# Substitutions in a nanobody against ribosome-binding factor A

The target is ribosome-binding factor A from a Bryobacterales bacterium.

Target sequence: MDVRRSARVAEAIRDELTELIGFELTDPRLKGVSVSRVEVSPDMRHASVLMVVPGSEAEQKTALNALDHAAPHLRHQLATRLDLRRTPELGFAIERWEEAPERVQILLQRAKKTRGRG

Starting nanobody, numbered sequentially along the chain: QVQLQESGGGLVQAGGSLRLSCAASGRTFSLLAMGWFRQAPGKEREFVAAIIWSDGITKYVDSVKGRFTISRDNSKNTVYLEMNSLKPEDTAVYYCGAFRILSDSRDDPSSVDYWGQGTQVTVSS

Modelled complex:
């Protein structure tokens, strides 16, 4: 199924990006950041990479800029390491899950109730 | 690397309706939410409405609740603002904004990562 394949690819990308961003890049703007999850489009052209970034919103925007700058290098590393037929283009975003998890959980549960469970 | 293009603004009589559109292009897969802000002459840009991209949860400023509806079409990377029962005080340049950081402050202009160029809405009495 396309869903199972997308989930396996997303998990592989998440694991490799965790290594690359967490331990191999030396950019000081990326200290302490981690990958939360990855979602890959069905056509494998794009991946949404959700990050956990400590600090202020200004520091989070700085980290996003650093990740955008690194994105072509990271994509190249993924292509080399994962032997994918098509390596998705990477997009980075931040969820503030760890700093306010109860607020995020409340929002997610209200969304599920109002939209039906998906 | 995200471009936002608003459309649908114009001149309308009080009590009338308009529908604004904002098409996002480029690296839209990095966005978590989109919204609308407005700026009247001599005033600061203020929040109007926002929608979370993935699940459609909405937020509105009190002054537009019941009159304006924000919606999205993920297949077109587009958000809409249906504005009904327009009043002269709704006259402003309306800006589309997009967010890469999802937080409770998505009603704050300083949290917007990408802005459109704006579309004028003028409501005559």
């Amino acid at each position: 199924m396309d869903v199972r394949r997308s989930a396996r690819v997303a998990e592989a990308i998440r694991d490799e990006l965790t290594e690359l961003i967490g331990f191999e890049l030396t950019d000081p703007r990326l200290k302490g950041v981690s990958v939360s999850r990855v979602e890959v489009s069905p056509d494998m052209r794009h991946a949404s990479v959700l990050m956990v970034v400590p600090g202020s919103e200004a520091e989070q925007k700085t980290a996003l800029n650093a990740l955008d700058h690194a994105a072509p290098h990271l994509r190249h590393q993924l292509a080399t390491r994962l032997d994918l037929r098509r390596t998705p283009e990477l997009g980075f975003a931040i969820e503030r899950w760890e700093e306010a998890p109860e607020r995020v959980q409340i929002l997610l549960q209200r969304a599920k109730k109002t939209r039906g469970r998906g | 690397q995200v471009q936002l293009q608003e459309s649908g603004g114009g001149l309308v009589q009080a009590g009338g309706s308009l529908r604004l559109s904002c098409a996002a292009s480029g690296r839209t897969f990095s966005l978590l939410a989109m919204g609308w802000f407005r700026q009247a002459p001599g005033k600061e840009r203020e929040f109007v409405a926002a929608i979370i991209w993935s699940d459609g949860i909405t937020k509105y400023v009190d002054s537009v609740k019941g009159r304006f509806t924000i919606s999205r079409d993920n297949s077109k990377n587009t958000v809409y603002l249906e504005m009904n029962s327009l009043k002269p005080e709704d006259t402003a340049v309306y800006y589309c904004g997009a967010f890469r950081i999802l937080s409770d402050s998505r009603d704050d202009p300083s949290s917007v990562d990408y802005w459109g160029q704006g579309t004028q809405v003028t409501v005559s009495s």

All structures and outcomes here are computed predictions, and none has been tested experimentally.

## Step 1: S30→W

S30, in the binder's CDR1 loop, rests against target G91. In what direction, if any, would S30→W move binding?

Prediction: Sharply downward, so the starting design remains the baseline. The variant cannot be placed reliably on the target. Serine lies against a strand glycine, where there is probably too little room for an indole ring.

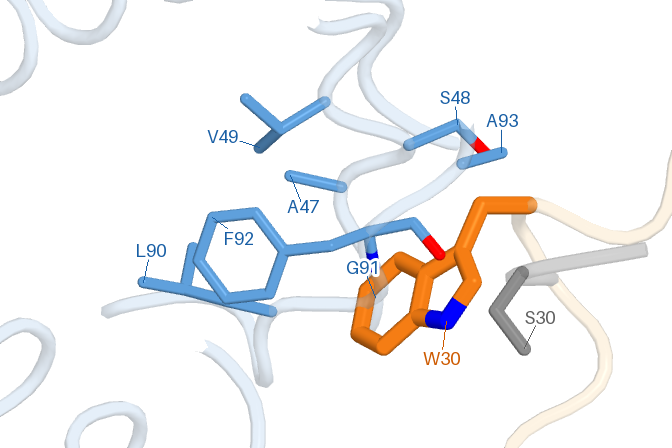
S30→W laid onto the earlier design's pose, with the old side chain gray, the new one orange and target residues, including L90, G91 and F92, blue. Only one of the repeated predictions is pictured each time, with dashes for its possible hydrogen bonds; some don't hold up in repeat predictions, and the text doesn't count them.

## Step 2: L32→P

Binder L32, also in CDR1, contacts target A93. Which is expected to bind more tightly, the L32→P variant or the baseline?

Prediction: The baseline, which is kept. Proline still meets target A93, but the binder shifts position. Its ring restricts the backbone and may bend the loop unfavorably.

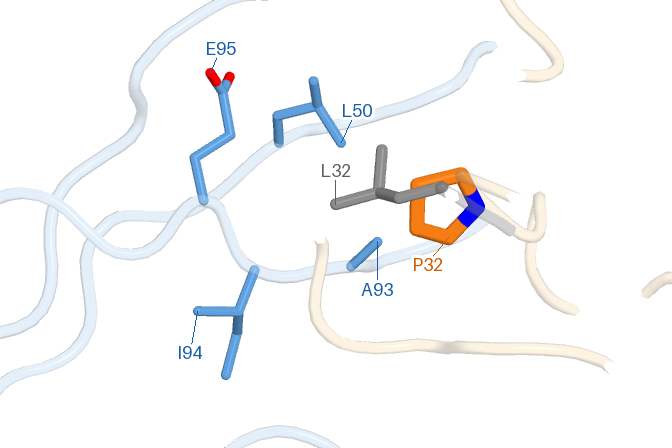
L32→P beside target L50, A93, I94 and E95.

## Step 3: F29→H/S111→I

Binder F29 lies against target H46, E89, L90 and G91, and its backbone hydrogen-bonds to S48. In CDR3, binder S111 hydrogen-bonds to target E57. Does F29→H/S111→I help, hurt or make no difference?

Prediction: It hurts badly and is dropped. No dependable binding arrangement emerges. Histidine is more polar than phenylalanine, and isoleucine lacks serine's hydroxyl, so either substitution could be responsible.

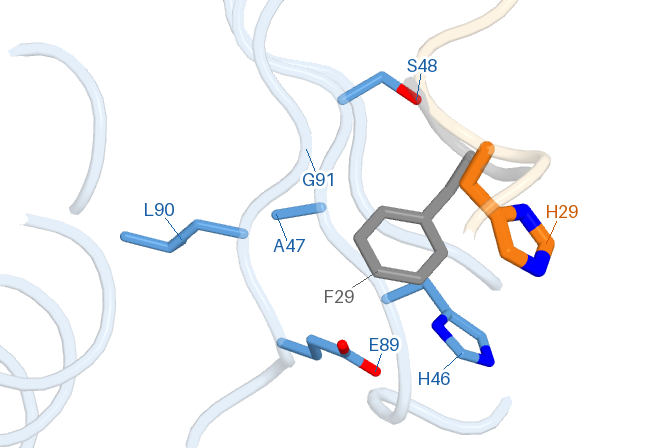
F29→H among target H46, S48, E89, L90 and G91.

## Step 4: I101→F

I101, in the binder's CDR3, nestles between target helix residues Q60, K61 and L64 and strand residue I94. If I101→F were made, would binding suffer?

Prediction: Yes, it would, and the baseline stands. The variant's placement is uncertain. A broad, flat ring may fit between helix and strand less well than compact, branched isoleucine.

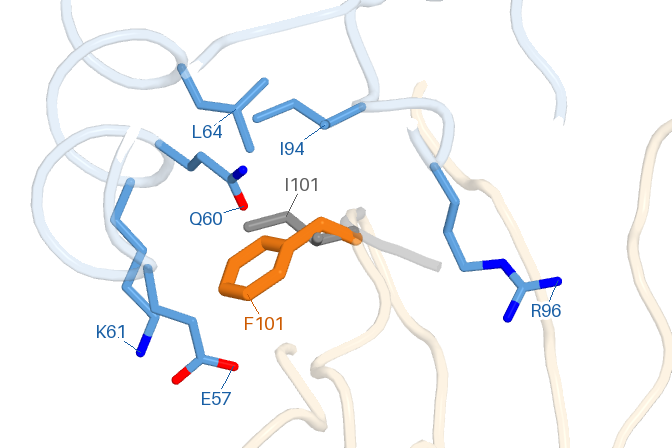
I101→F with target Q60, K61, L64 and I94.

## Step 5: L32→P/D55→S

Binder L32 touches target A93, while D55 in CDR2 has no lasting contact with the target. Is L32→P/D55→S likely to improve, impair or maintain binding?

Prediction: It likely impairs binding severely, and the pair is discarded. The complex cannot be modelled with confidence. Proline was already unfavorable alone, but the contacts do not explain the larger loss here.

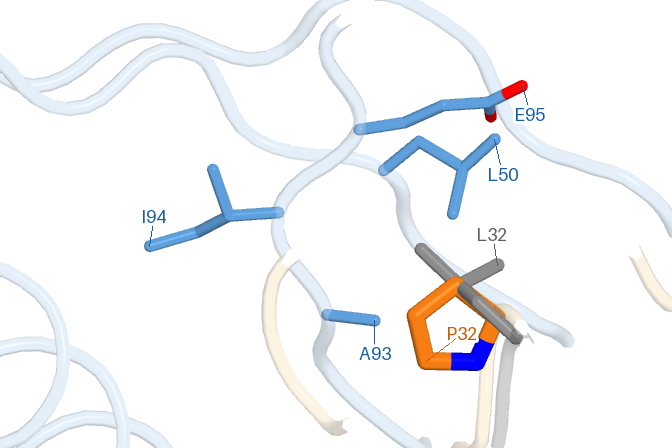
L32→P near target L50, A93, I94 and E95.

## Step 6: D55→S/L102→Y

Binder D55 has no regular partner on the target, and L102 in CDR3 shares a backbone hydrogen bond with target I94. Which way, if any, would D55→S/L102→Y move binding?

Prediction: Upward, and this variant becomes the baseline. Binder S55 makes no lasting contact, and Y102 only grazes target I94 and R96. The binder shifts, moving its L32 from target A93 to L50. That repositioning may underlie the gain, but neither substitution can be credited separately.

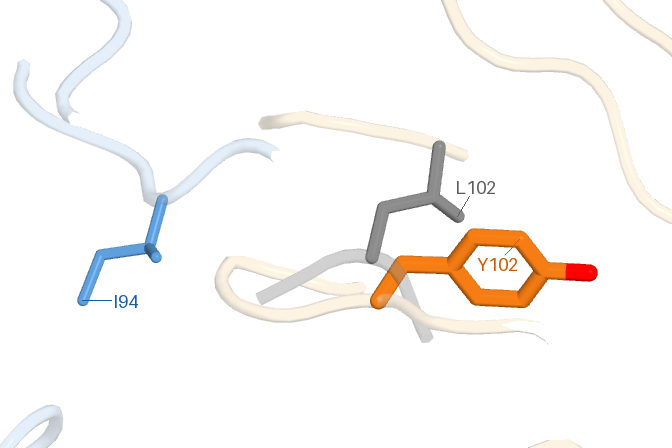
L102→Y next to target I94.

## Step 7: L32→W

Binder L32 now leans on target L50. Which should bind more tightly, the L32→W variant or the baseline?

Prediction: The baseline, by a wide margin, so leucine stays. The variant finds no convincing position on the target. Tryptophan is probably too bulky to sit between CDR1 and the target's strands.

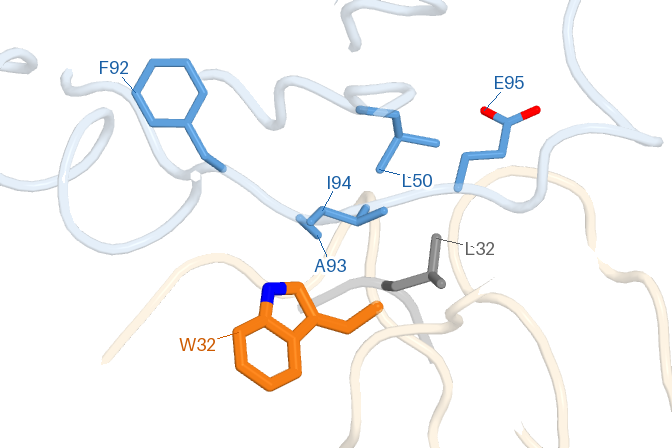
L32→W laid onto the earlier design's pose, with target L50, F92, A93 and I94.

## Step 8: R106→L

R106, in the binder's CDR3, makes only light contact with target E57. Is R106→L helpful, harmful or neutral?

Prediction: Very harmful, and it is not kept. Leucine has no persistent target contact. Binder Y102 gains packing against target R96, while binder L32 loses target L50. Arginine's attraction to the acidic target E57 may matter more than its light contact suggests.

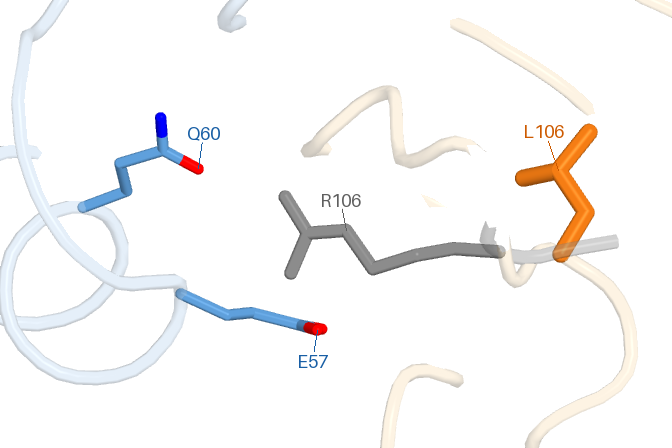
R106→L with target E57 and Q60.

## Step 9: L32→A

Binder L32 still rests on target L50. Would binding suffer with L32→A?

Prediction: No, it would improve, and A32 joins the baseline. Alanine just brushes target A93 and I94. Considering proline and tryptophan as well, a plausible reading is that a small side chain lets the loop settle without imposing proline's backbone constraint.

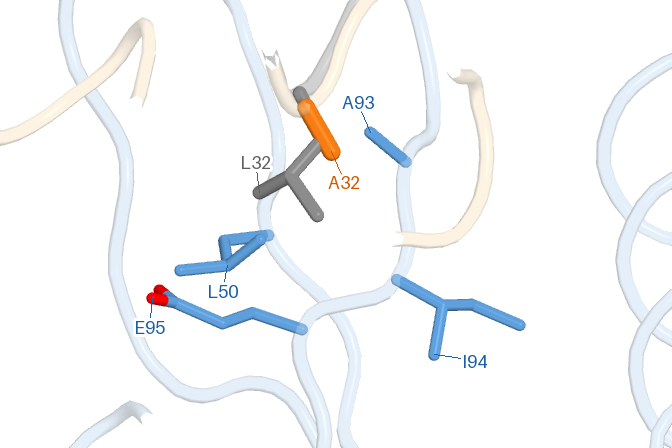
L32→A facing target L50, A93, I94 and E95.

## Step 10: I101→W

Binder I101 sits among target Q60, K61, L64 and I94. Would you expect I101→W to improve, impair or maintain binding?

Prediction: It likely impairs binding greatly, so isoleucine is retained. Tryptophan contacts target E57, Q60 and I94 and hydrogen-bonds to Q60, but loses K61 and L64. Binder D104 gains a backbone hydrogen bond with target R96 while approaching the like-charged target E98. The added bonds apparently cannot offset poorer packing and possible repulsion.

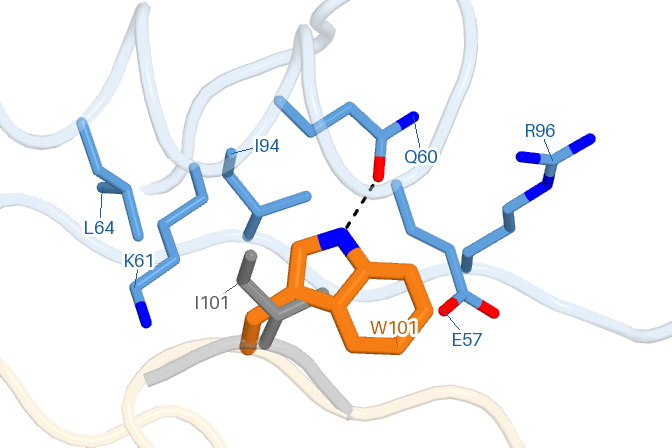
I101→W among target E57, Q60, K61, L64 and I94.

## Step 11: I101→F

The baseline has changed since step 4, but binder I101 touches the same target residues: Q60, K61, L64 and I94. In what direction, if any, would I101→F move binding now?

Prediction: Steeply downward, leaving the baseline unchanged. Phenylalanine reaches target E57, K61 and I94 but gives up Q60 and L64. Both aromatic replacements lose target L64, suggesting that isoleucine's fit against this nonpolar side chain matters.

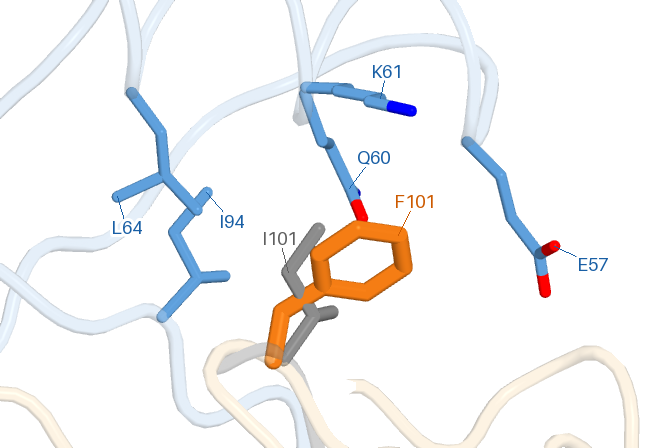
I101→F alongside target E57, Q60, K61, L64 and I94.

## Step 12: A32→R/R106→L

Binder A32 lightly touches target A93 and I94, and binder R106 now lies against target E57, forming a salt bridge. Between A32→R/R106→L and the baseline, which is expected to bind more tightly?

Prediction: The baseline, by far, and it carries on. No trustworthy complex emerges. The pair removes the salt bridge's positive charge and adds bulk where a small residue seems preferred. R106→L was harmful alone earlier, but the share due to A32→R is unknown.

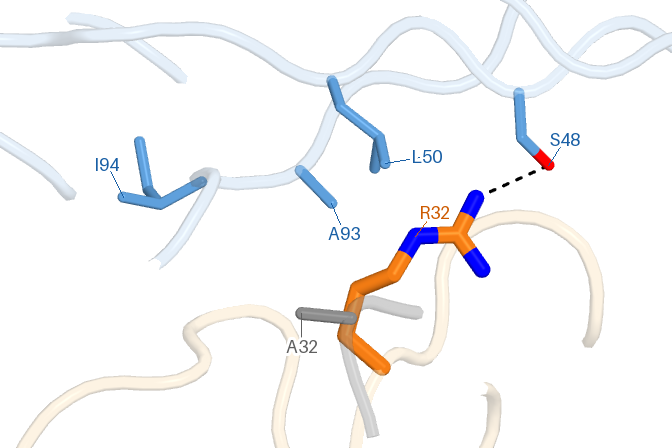
A32→R near target S48, L50, A93 and I94.

## Step 13: I52→S

I52, in the binder's CDR2, has only a glancing contact with target E95. How does I52→S rate: helpful, harmful or neutral?

Prediction: Helpful, and it is carried into the baseline. Serine hydrogen-bonds to target E95 and contacts W97. Binder Y102 also gains contact with target W97, and binder D104 pairs its backbone with that of target R96. A small hydroxyl side chain probably suits the glutamate better and lets neighboring residues approach.

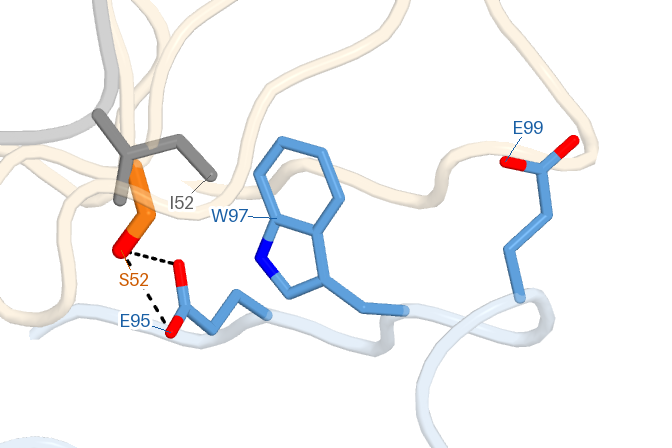
I52→S with target E95, W97 and E99.

## Step 14: R100→P

Binder R100, in CDR3, lies against target L64 and forms a salt bridge with D68. It also hydrogen-bonds to the backbone of target F92 and pairs backbone to backbone with I94. If R100→P were made, would binding suffer?

Prediction: Yes, severely, so arginine stays. The variant has no well-defined position on the target. Proline lacks both the positive charge and a backbone amide hydrogen, so it probably disrupts several interactions at once.

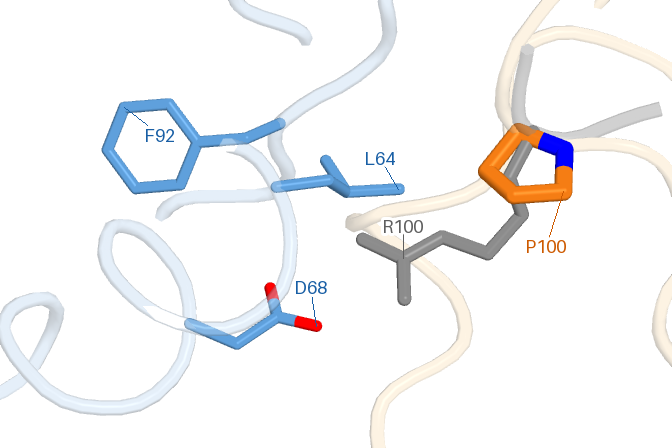
R100→P beside target L64, D68 and F92.

## Step 15: F29→S/S52→I

Binder F29 covers target H46, A47, S48, E89, L90 and G91, with a backbone hydrogen bond to S48. Binder S52 hydrogen-bonds to target E95 and touches W97. Is F29→S/S52→I likely to improve, impair or maintain binding?

Prediction: It likely impairs binding heavily and is set aside. Binder S29 keeps only the backbone bond, and I52 touches target E95 and W97 without hydrogen bonding. Binder R27, Y102 and S111 lose their respective links to target E89, W97 and E57, although binder D113 gains a salt bridge with target K61. Removing the ring and reversing step 13 probably both contribute.

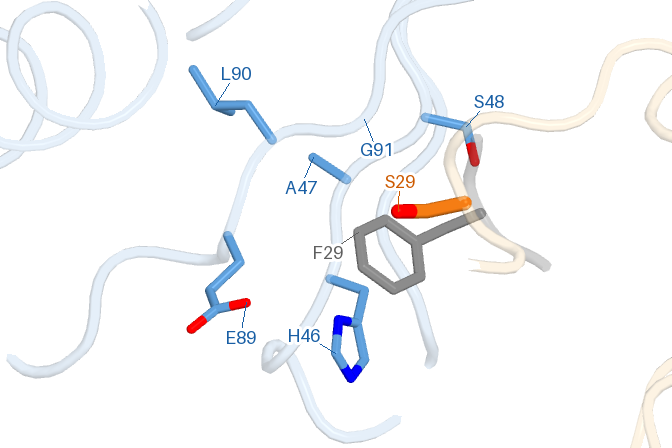
F29→S among target H46, A47, S48, E89, L90 and G91.

## Step 16: I57→T

Binder I57, in CDR2, rests against target W97. Which way, if any, would I57→T move binding?

Prediction: Neither way; binding stays about level, and the baseline keeps isoleucine. Threonine also contacts target W97, perhaps because its similarly branched shape serves about as well.

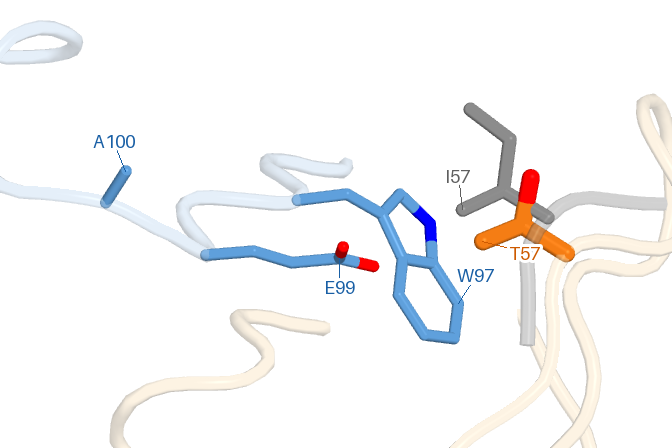
I57→T near target W97, E99 and A100.

## The resulting design

The best design overall carries L32→A/I52→S/D55→S/L102→Y. It is predicted to bind far better than the starting nanobody, and its interface is modelled with confidence.

Final sequence: QVQLQESGGGLVQAGGSLRLSCAASGRTFSLAAMGWFRQAPGKEREFVAAISWSSGITKYVDSVKGRFTISRDNSKNTVYLEMNSLKPEDTAVYYCGAFRIYSDSRDDPSSVDYWGQGTQVTVSS

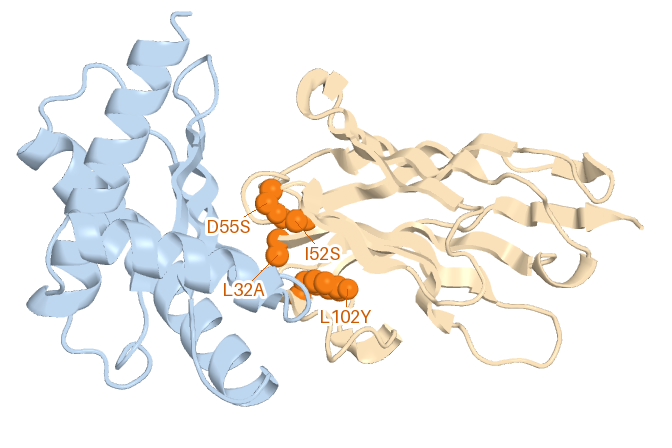
The whole final complex, with the target pale blue, the binder pale orange and side chains that differ from the start as orange spheres.

## What does this target want from a binder?

The predictions favor a CDR3 that pairs its backbone with the target strand at I94 and R96, through binder R100, Y102 and D104. Arginines at binder positions 100 and 106 complement the acidic target D68 and E57. Position 101 favors branched, nonpolar isoleucine between helix and strand.

In CDR1, the favored arrangement has aromatic F29 spread across the target's strands, small residues at 30 and 32, and R27 paired with target E89. In CDR2, small, polar S52 suits target E95, while binder position 57 accepts isoleucine or threonine against target W97. Binder S55 and Y102 are supported only as a pair, and F29 was never changed alone.

The predictions argue against proline at binder positions 32 and 100, tryptophan at 30 and 32, aromatic rings at 101, and leucine in place of the charged R106. At this site, making a side chain smaller can do more for predicted binding than adding bulk.